# Fitting a helical minibinder to fucose mutarotase

A protein surface made largely of leucine, proline, alanine and methionine offers plenty of carbon to bury, but few polar side chains to fix a partner's orientation. That was the problem posed by this site on fucose mutarotase from seals (Phocidae), and the partner was a 91-residue minibinder. The structures and the direction of every change in binding were computed, and none was checked by experiment.

Target sequence: MVVLKGVPALLSPELLYALARMGHGDEIVFADVNFPTSSICRCGPEEIRADGLGIPELLEAVLKMLPLDTYVESPAAVMELVPSDRKTGLQTPVWRSYQSLLSEAGCTSTLAKIERFEFYARAKKAFAVVATGETALYGNLILKKGVLAPEALF

Starting binder: SRAARFFERIMRYARDTGDRELYALAESALKALREGDARKLRMYIERLIEHMLQLFKEGKGDQVLYNLFYELVAQYLNHTPQALIARAASS

The two are predicted to dock like this:
Amino acid sequence: MVVLKGVPALLSPELLYALARMGHGDEIVFADVNFPTSSICRCGPEEIRADGLGIPELLEAVLKMLPLDTYVESPAAVMELVPSDRKTGLQTPVWRSYQSLLSEAGCTSTLAKIERFEFYARAKKAFAVVATGETALYGNLILKKGVLAPEALF
Amino acid sequence: SRAARFFERIMRYARDTGDRELYALAESALKALREGDARKLRMYIERLIEHMLQLFKEGKGDQVLYNLFYELVAQYLNHTPQALIARAASS
């Protein structure tokens, strides 16, 4: 995170620029502390640091400017629980926070759940991965950018 | 127009902070907007973004610069230069 003198910036200038450069259908990953961000980014995505920030607070700010894709069933995805965690009944309360924030921003789709290896495969093709300080298990989130407003809406 | 006034806000900020290069870039973008030169307008907007990013990296950013940068990125980079020019002409 770029630190401004006397003015904290939740969305860094680098993150803002990445969001603007994404095209329709490009994806961005918000990575929890356990995600292999550096390894994934060597495959192509831009690595953006947001150390010390949680994903819910970043998501709330991002949704104010990032349009979400409406041509897919869900523009937001999390990693599906692996079988062992599903069997133990592992809770993921952070997903409820994501769903609430998406709803407040006008997205009525439910979170997609993506199998672990497929999540990694999609992350490798993302425009960027934002490394956060999120400690929630299964906190990783993929967003898909939507279309810019048509010229007739100017 | 709103686009013209926005570039003028950048010019005022640049004058007030003594940043001659930022001032010149914003002035060039404003000129390109008024001339309807979409290619130059896009080029100068990109150079404005790059200059502002460098200011943030050097620790020279403040809330005013951040708000200008946010507005520049959110509104002007996401619209085509042709759309910005058309809006200025219809004001």

In the starting model, the binder's third helix laid Ile49, Leu53 and Phe56 across a patch formed by target Val2, Leu4, Pro13 and Tyr17. Its fourth helix gathered Tyr66, Phe69, Tyr70 and Val73 around target Leu16. Each step altered the best design so far, called the template, and was judged against it.

## Leu77 to Ser

Think of Leu77 to Ser as neutral for predicted binding. On the binder's fourth helix, the leucine had rested against target Ala20, which the small, polar serine hardly reached. The binder also shifted, and its Phe56 left target Leu4. Neither contact seemed essential in this setting, and the template kept its leucine.

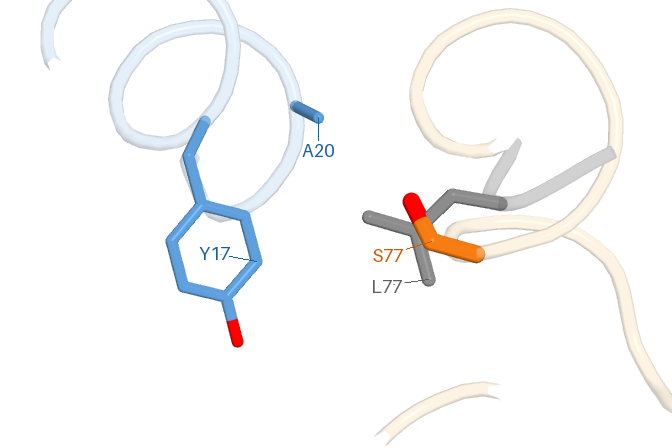
Binder Leu77 to Ser, with the old side chain in gray, the new one in orange, and target Tyr17 and Ala20 in blue. Throughout, dashed lines are the polar contacts of just the one model drawn; the text follows the consensus of the predictions, so the two can differ.

## Arg87 to Gly

With Arg87 to Gly on the binder, predicted affinity rose above the template's. The arginine, in the fifth helix, had only grazed target Phe154, and glycine made no lasting contact. Elsewhere, binder Asn78 gained a hydrogen bond to the backbone of target Met65. Removing a long, charged side chain may have let this end of the binder settle differently, though the local contacts did not explain the gain. Gly87 was carried forward.

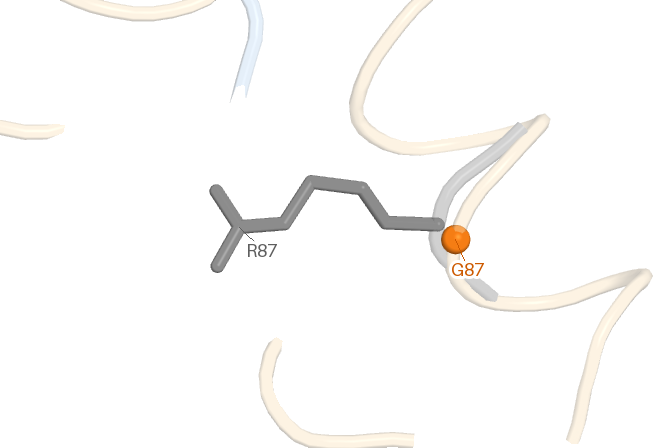
Binder Arg87 to Gly, with the old binder laid onto the new pose and no target residue near enough to draw.

## Asn78 to Gln

Asn78 to Gln greatly strengthened predicted binding. At the end of the binder's fourth helix, asparagine had hydrogen-bonded to the backbone of target Met65, whereas glutamine bonded to that of target Lys64. Both carry an amide, so the likely advantage was reach: an extra methylene could let the side chain meet this part of the target more comfortably. Gln78 joined the template.

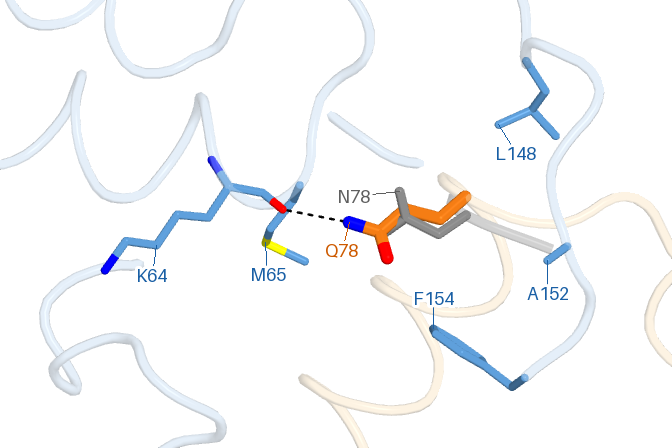
Binder Asn78 to Gln, with target Lys64, Met65, Leu148, Ala152 and Phe154.

## Leu53 to Tyr and Ala74 to Lys

Taken together, Leu53 to Tyr and Ala74 to Lys were a predicted upgrade to binding. On the third helix, tyrosine kept leucine's contacts with target Pro13 and Tyr17 and extended to Glu14. On the fourth, lysine lay against target Met65, which alanine had scarcely reached.

Binder Ile49 and Val73 also picked up target Ala20 as binder Leu77 let it go, and binder Phe69 met target Tyr17. The larger side chains plausibly filled out the interface, but the credit could not be divided between them. Both were carried forward.

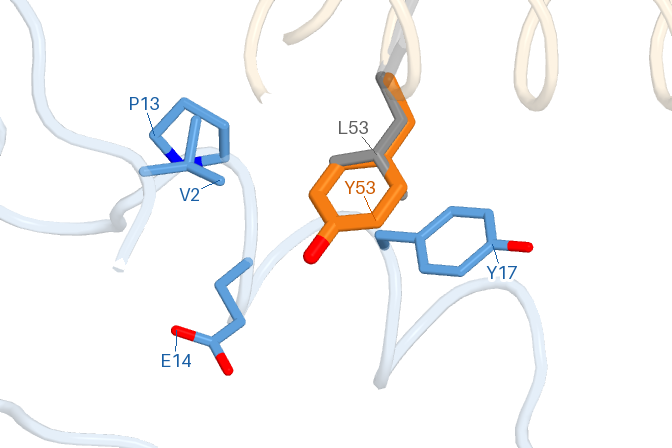
Binder Leu53 to Tyr, with target Val2, Pro13, Glu14 and Tyr17.

## Leu77 to Asp

The Leu77 to Asp variant had lower predicted affinity than the template. By now the leucine sat against target Leu19 and Met65, and aspartate gave up both for a glancing touch on target Leu148. Binder Glu50 also came away from target Tyr17, and binder Gln78 from target Met65.

Since serine had been tolerated, the likely trouble was a carboxylate, which is costly to strip of water, beside a nonpolar surface. Serine was tried on an earlier template, however, so the comparison was imperfect. Leu77 stayed.

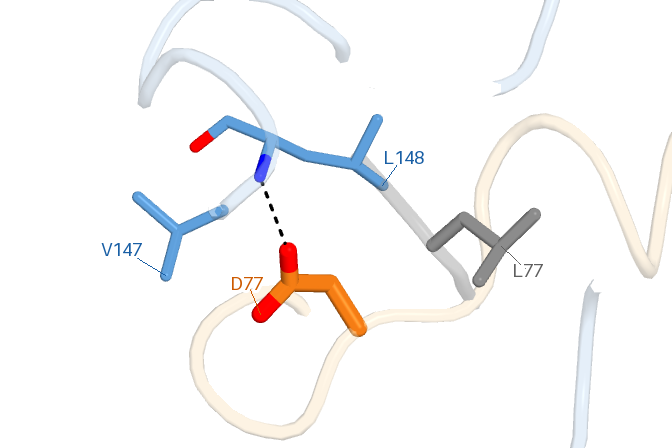
Binder Leu77 to Asp, with the old binder laid onto the new pose and target Val147 and Leu148 drawn.

## Phe56 to Tyr

Phe56 to Tyr left predicted binding about where it was. From the third helix, phenylalanine had covered target Val2, Leu4 and Pro13. Tyrosine kept only Pro13, and binder Tyr66 lost target Leu4 as well. Contacts near the target's amino terminus therefore appeared to count for little. The substitution was not kept.

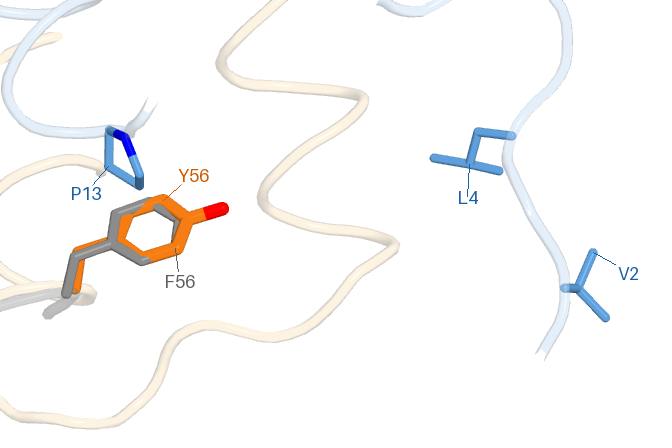
Binder Phe56 to Tyr, with target Val2, Leu4 and Pro13.

## Lys74 to Gln and Tyr76 to His

Think of Lys74 to Gln with Tyr76 to His as an even trade for modelled binding. Glutamine stayed against target Met65 and added a hydrogen bond to the backbone of target Lys64, while histidine took tyrosine's place on target Ala20. Binder Gln63 gained contact with target Val7, but binder Glu50 and Gln78 no longer leaned on target Tyr17 and Met65, respectively. Gains and losses may have cancelled, and the template stood.

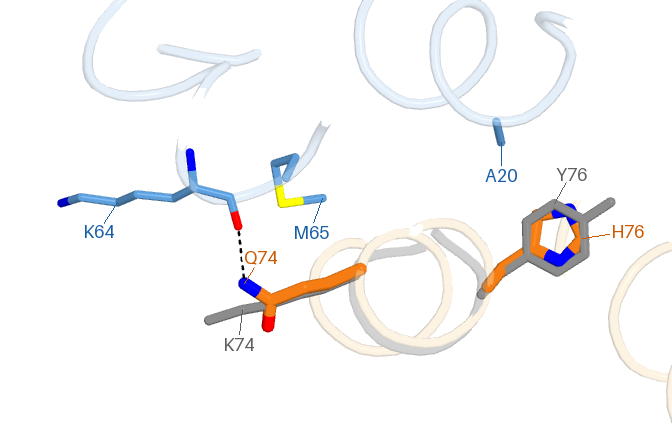
Binder Lys74 to Gln and Tyr76 to His, with target Ala20, Lys64 and Met65.

## Phe69 to Val and Val73 to Leu

With Phe69 to Val and Val73 to Leu on the binder, predicted affinity fell far below the template's. In the middle of the interface, the phenylalanine ring had spanned target Pro13, Leu16 and Tyr17, whereas valine only skimmed Leu16. Leucine at binder position 73 kept the existing contacts with target Leu16, Ala20 and Met65. Binder Glu50 lost its hydrogen bond to target Tyr17.

A gap left by the ring was the likeliest cause, although crowding by the larger leucine could not be excluded because neither substitution was tried alone. Both were dropped.

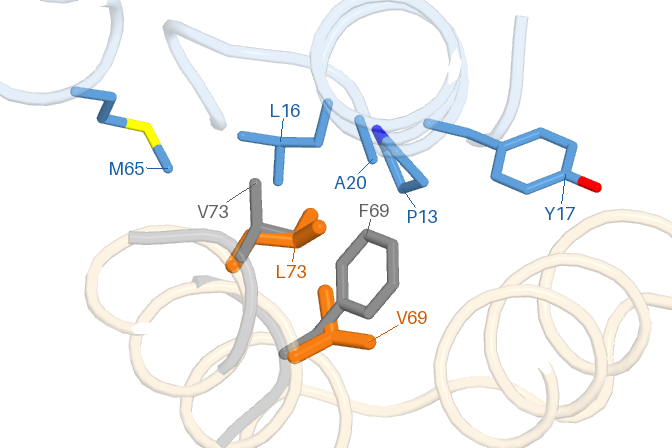
Binder Phe69 to Val and Val73 to Leu, with target Pro13, Leu16, Tyr17, Ala20 and Met65.

## Gln78 to Met and His79 to Ile

Gln78 to Met and His79 to Ile together left computed binding essentially unchanged. Methionine held the contact with target Met65 but could not donate glutamine's hydrogen bond to the backbone of target Lys64. In the following binder loop, histidine had brushed target Leu148 and Leu153, and isoleucine brushed only Leu148. The hydrogen bond from binder Glu50 to target Tyr17 also went. Length seemed to matter more than the amide at position 78, but neither substitution was adopted.

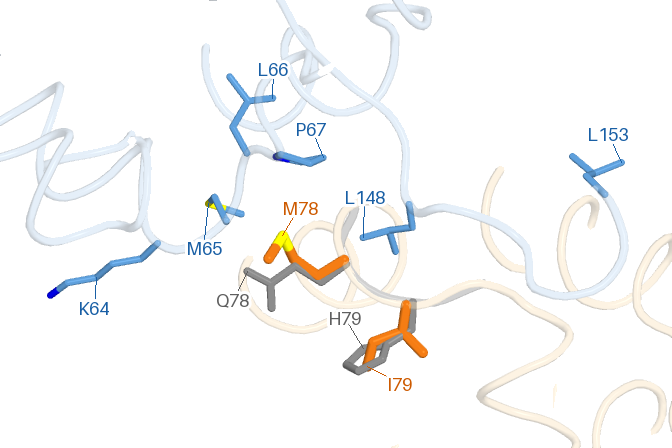
Binder Gln78 to Met and His79 to Ile, with target Lys64, Met65, Leu66, Pro67, Leu148 and Leu153.

## Tyr53 to Phe

Tyr53 to Phe amounted to a neutral substitution for predicted binding. Without the hydroxyl, the ring still lay against target Pro13, Glu14 and Tyr17. Whatever this binder position contributed probably came from its broad aromatic surface. The template retained tyrosine.

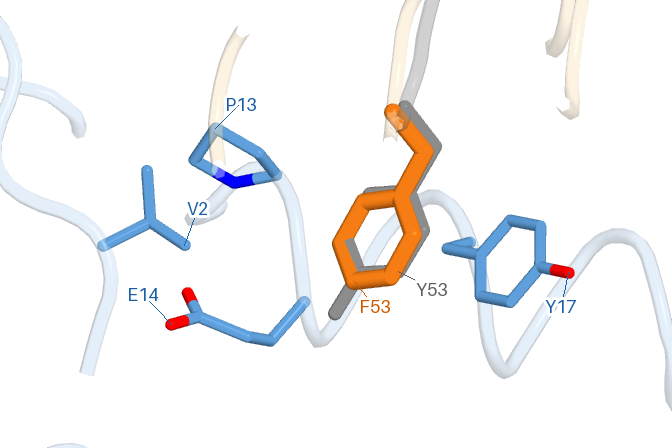
Binder Tyr53 to Phe, with target Val2, Pro13, Glu14 and Tyr17.

## Tyr76 to His

With Tyr76 to His alone, predicted affinity roughly matched the template's. Either ring could cover target Ala20, whose methyl group presumably needed no large partner. Binder Glu50 lost its hydrogen bond to target Tyr17, and binder Phe56 slipped off target Val2, without evident cost. Tyr76 remained.

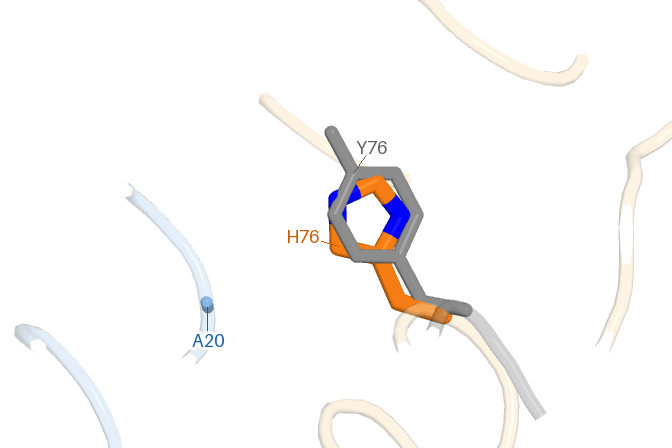
Binder Tyr76 to His, with target Ala20.

## Lys74 to Met

Lys74 to Met made little difference to predicted binding. Methionine lay along target Met65 as lysine had, although binder Gln78 lost its hydrogen bond to the backbone of target Lys64. Lysine, glutamine and methionine had now all made the Met65 contact, suggesting that it relied on a long carbon stem and needed no positive charge. The template kept lysine.

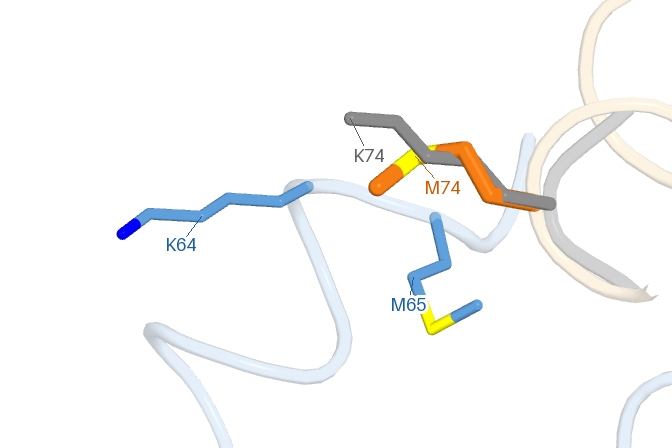
Binder Lys74 to Met, with target Lys64 and Met65.

## Glu50 to Phe

Think of Glu50 to Phe as neither help nor harm to predicted binding. From the third helix, glutamate had both leaned on target Tyr17 and hydrogen-bonded to it, while phenylalanine made only a faint contact. The bond was apparently worth little, as is common where water can satisfy the same groups. The template was unchanged.

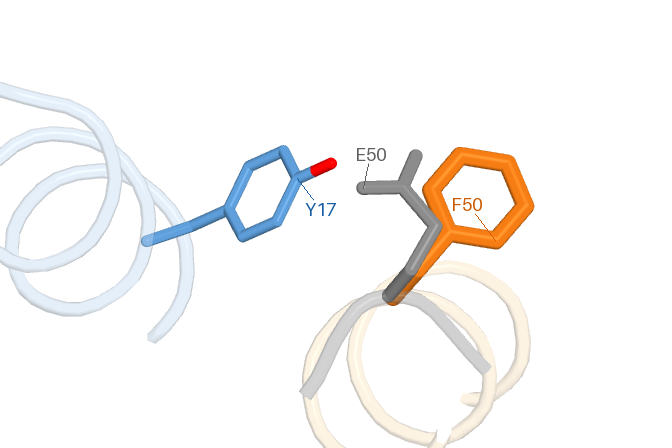
Binder Glu50 to Phe, with target Tyr17.

## Lys57 to Ser

The Lys57 to Ser variant was about level with the template in computed affinity. This third-helix lysine had only grazed target Val2, and serine had no persistent partner. Binder Glu50 parted from target Tyr17, and binder Phe56 from target Val2, again suggesting that these contacts were dispensable. Serine was not carried forward.

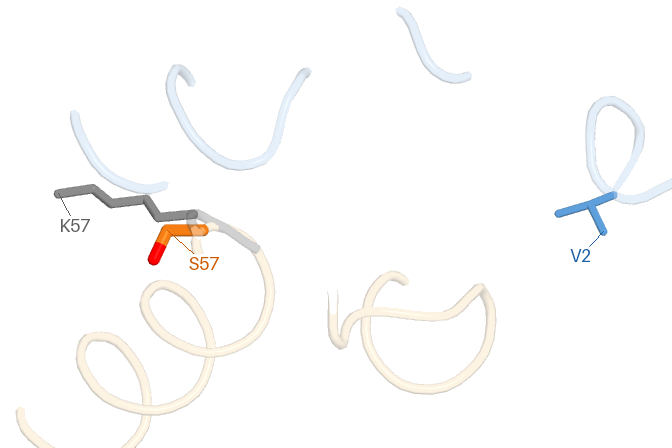
Binder Lys57 to Ser, with target Val2.

## Gln78 to Met

Gln78 to Met on its own left predicted binding much the same. The side chain again stayed against target Met65 and gave up the backbone bond to target Lys64, while binder Gln82 gained contact with target Phe154. Glutamine had far outperformed the shorter asparagine, yet methionine of similar length matched it. Reach remained the simplest explanation, though the new contact may have offset the missing bond. Gln78 stayed.

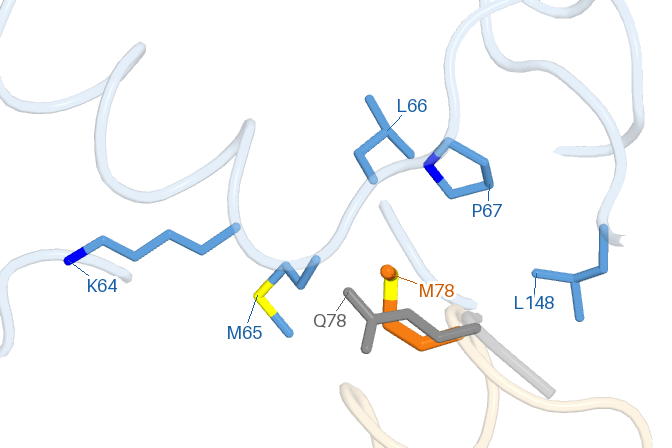
Binder Gln78 to Met, with target Lys64, Met65, Leu66, Pro67 and Leu148.

## His79 to Met

His79 to Met counted as neutral for modelled binding. Histidine had skimmed target Leu148 and Leu153, and methionine merely skimmed Leu148, while binder Phe56 lost target Val2. This loop position seemed too peripheral for a greasier side chain to bury much surface, and histidine was retained.

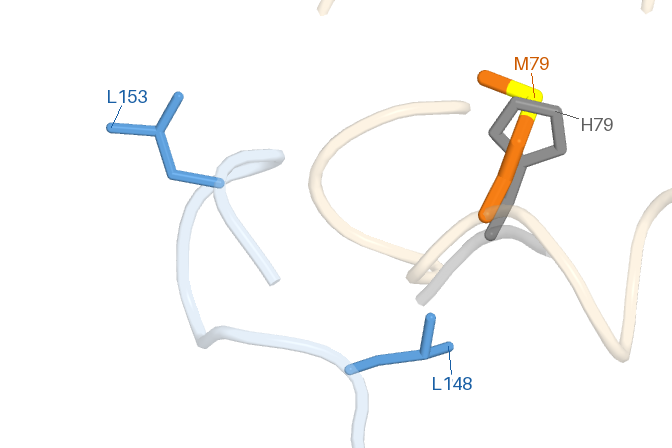
Binder His79 to Met, with target Leu148 and Leu153.

## Gln63 to Ala and His79 to Gln

With Gln63 to Ala and His79 to Gln on the binder, predicted affinity stayed near the template's. Early in the fourth helix, alanine settled against target Val7, where glutamine had only brushed Val7 and Leu4. The new glutamine at position 79 kept a faint touch on target Leu148 but none on Leu153, and binder Phe56 again left target Val2. Both edges of the interface looked tolerant, and neither substitution was kept.

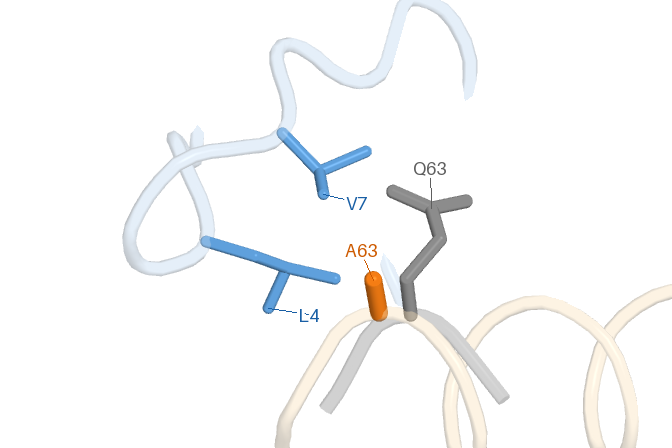
Binder Gln63 to Ala, with target Leu4 and Val7.

## Phe6 to Leu

Phe6 to Leu left predicted binding effectively unchanged. Neither side chain engaged the target consistently from this position in the binder's first helix. Binder Phe56 lost target Val2 and Leu4, a change that the local contacts did not explain. The template kept Phe6.

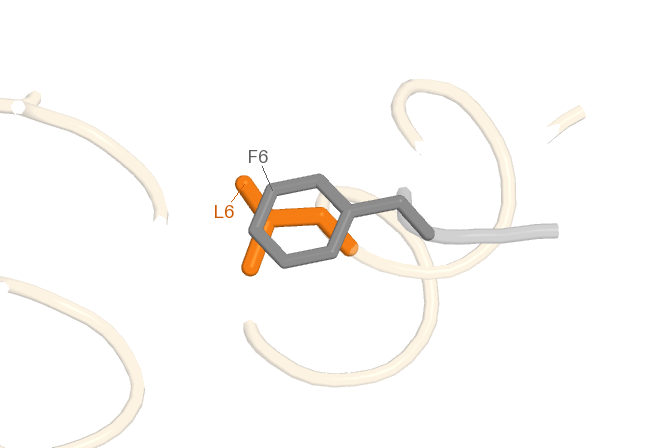
Binder Phe6 to Leu, with no target residue near enough to draw.

## The final design and what the target favored

The best design was the template formed at the fourth step, carrying Leu53 to Tyr, Ala74 to Lys, Asn78 to Gln and Arg87 to Gly. It was predicted to bind far better than the starting binder, and its interface was modelled with confidence.

Final binder: SRAARFFERIMRYARDTGDRELYALAESALKALREGDARKLRMYIERLIEHMYQLFKEGKGDQVLYNLFYELVKQYLQHTPQALIAGAASS

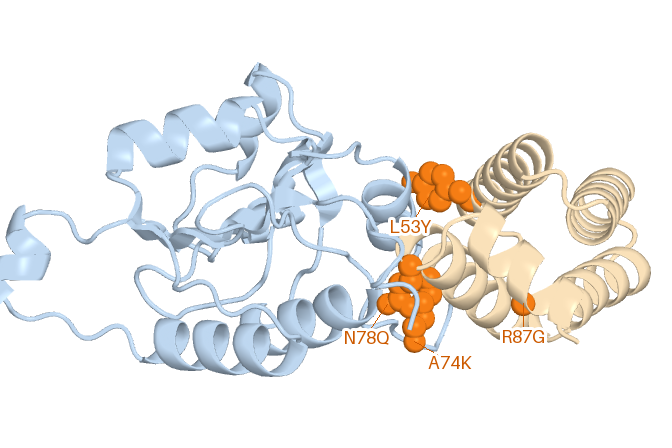
The whole final complex, with the target in pale blue, the binder in pale orange and the side chains that differ from the start as orange spheres.

The predictions favored a continuous nonpolar face over target Pro13, Leu16, Tyr17, Ala20 and Met65. At its center were binder Phe69 and Val73, a large ring and a small branched side chain best left together. Binder Ile49, Tyr66 and Tyr70 surrounded them, with Tyr66 hydrogen-bonded to the backbone of target Leu11, although these positions were never varied.

Around that center, the models favored an aromatic ring at binder position 53 and a long side chain at 74, whose benefit was seen only as a pair. Position 78 did best with the reach of glutamine or methionine toward target Lys64 and Met65, and glycine was preferred to arginine at 87. Binder positions 50, 56, 57, 63, 76 and 79 accepted the substitutions tried without gain.

The predictions argued against a negative charge at binder position 77, the shorter asparagine at 78, and shrinking 69 while enlarging 73. Hydrogen bonds at the rim often came and went with little effect on predicted binding, so the models gave more reason to keep the nonpolar center covered than to preserve any one of those bonds.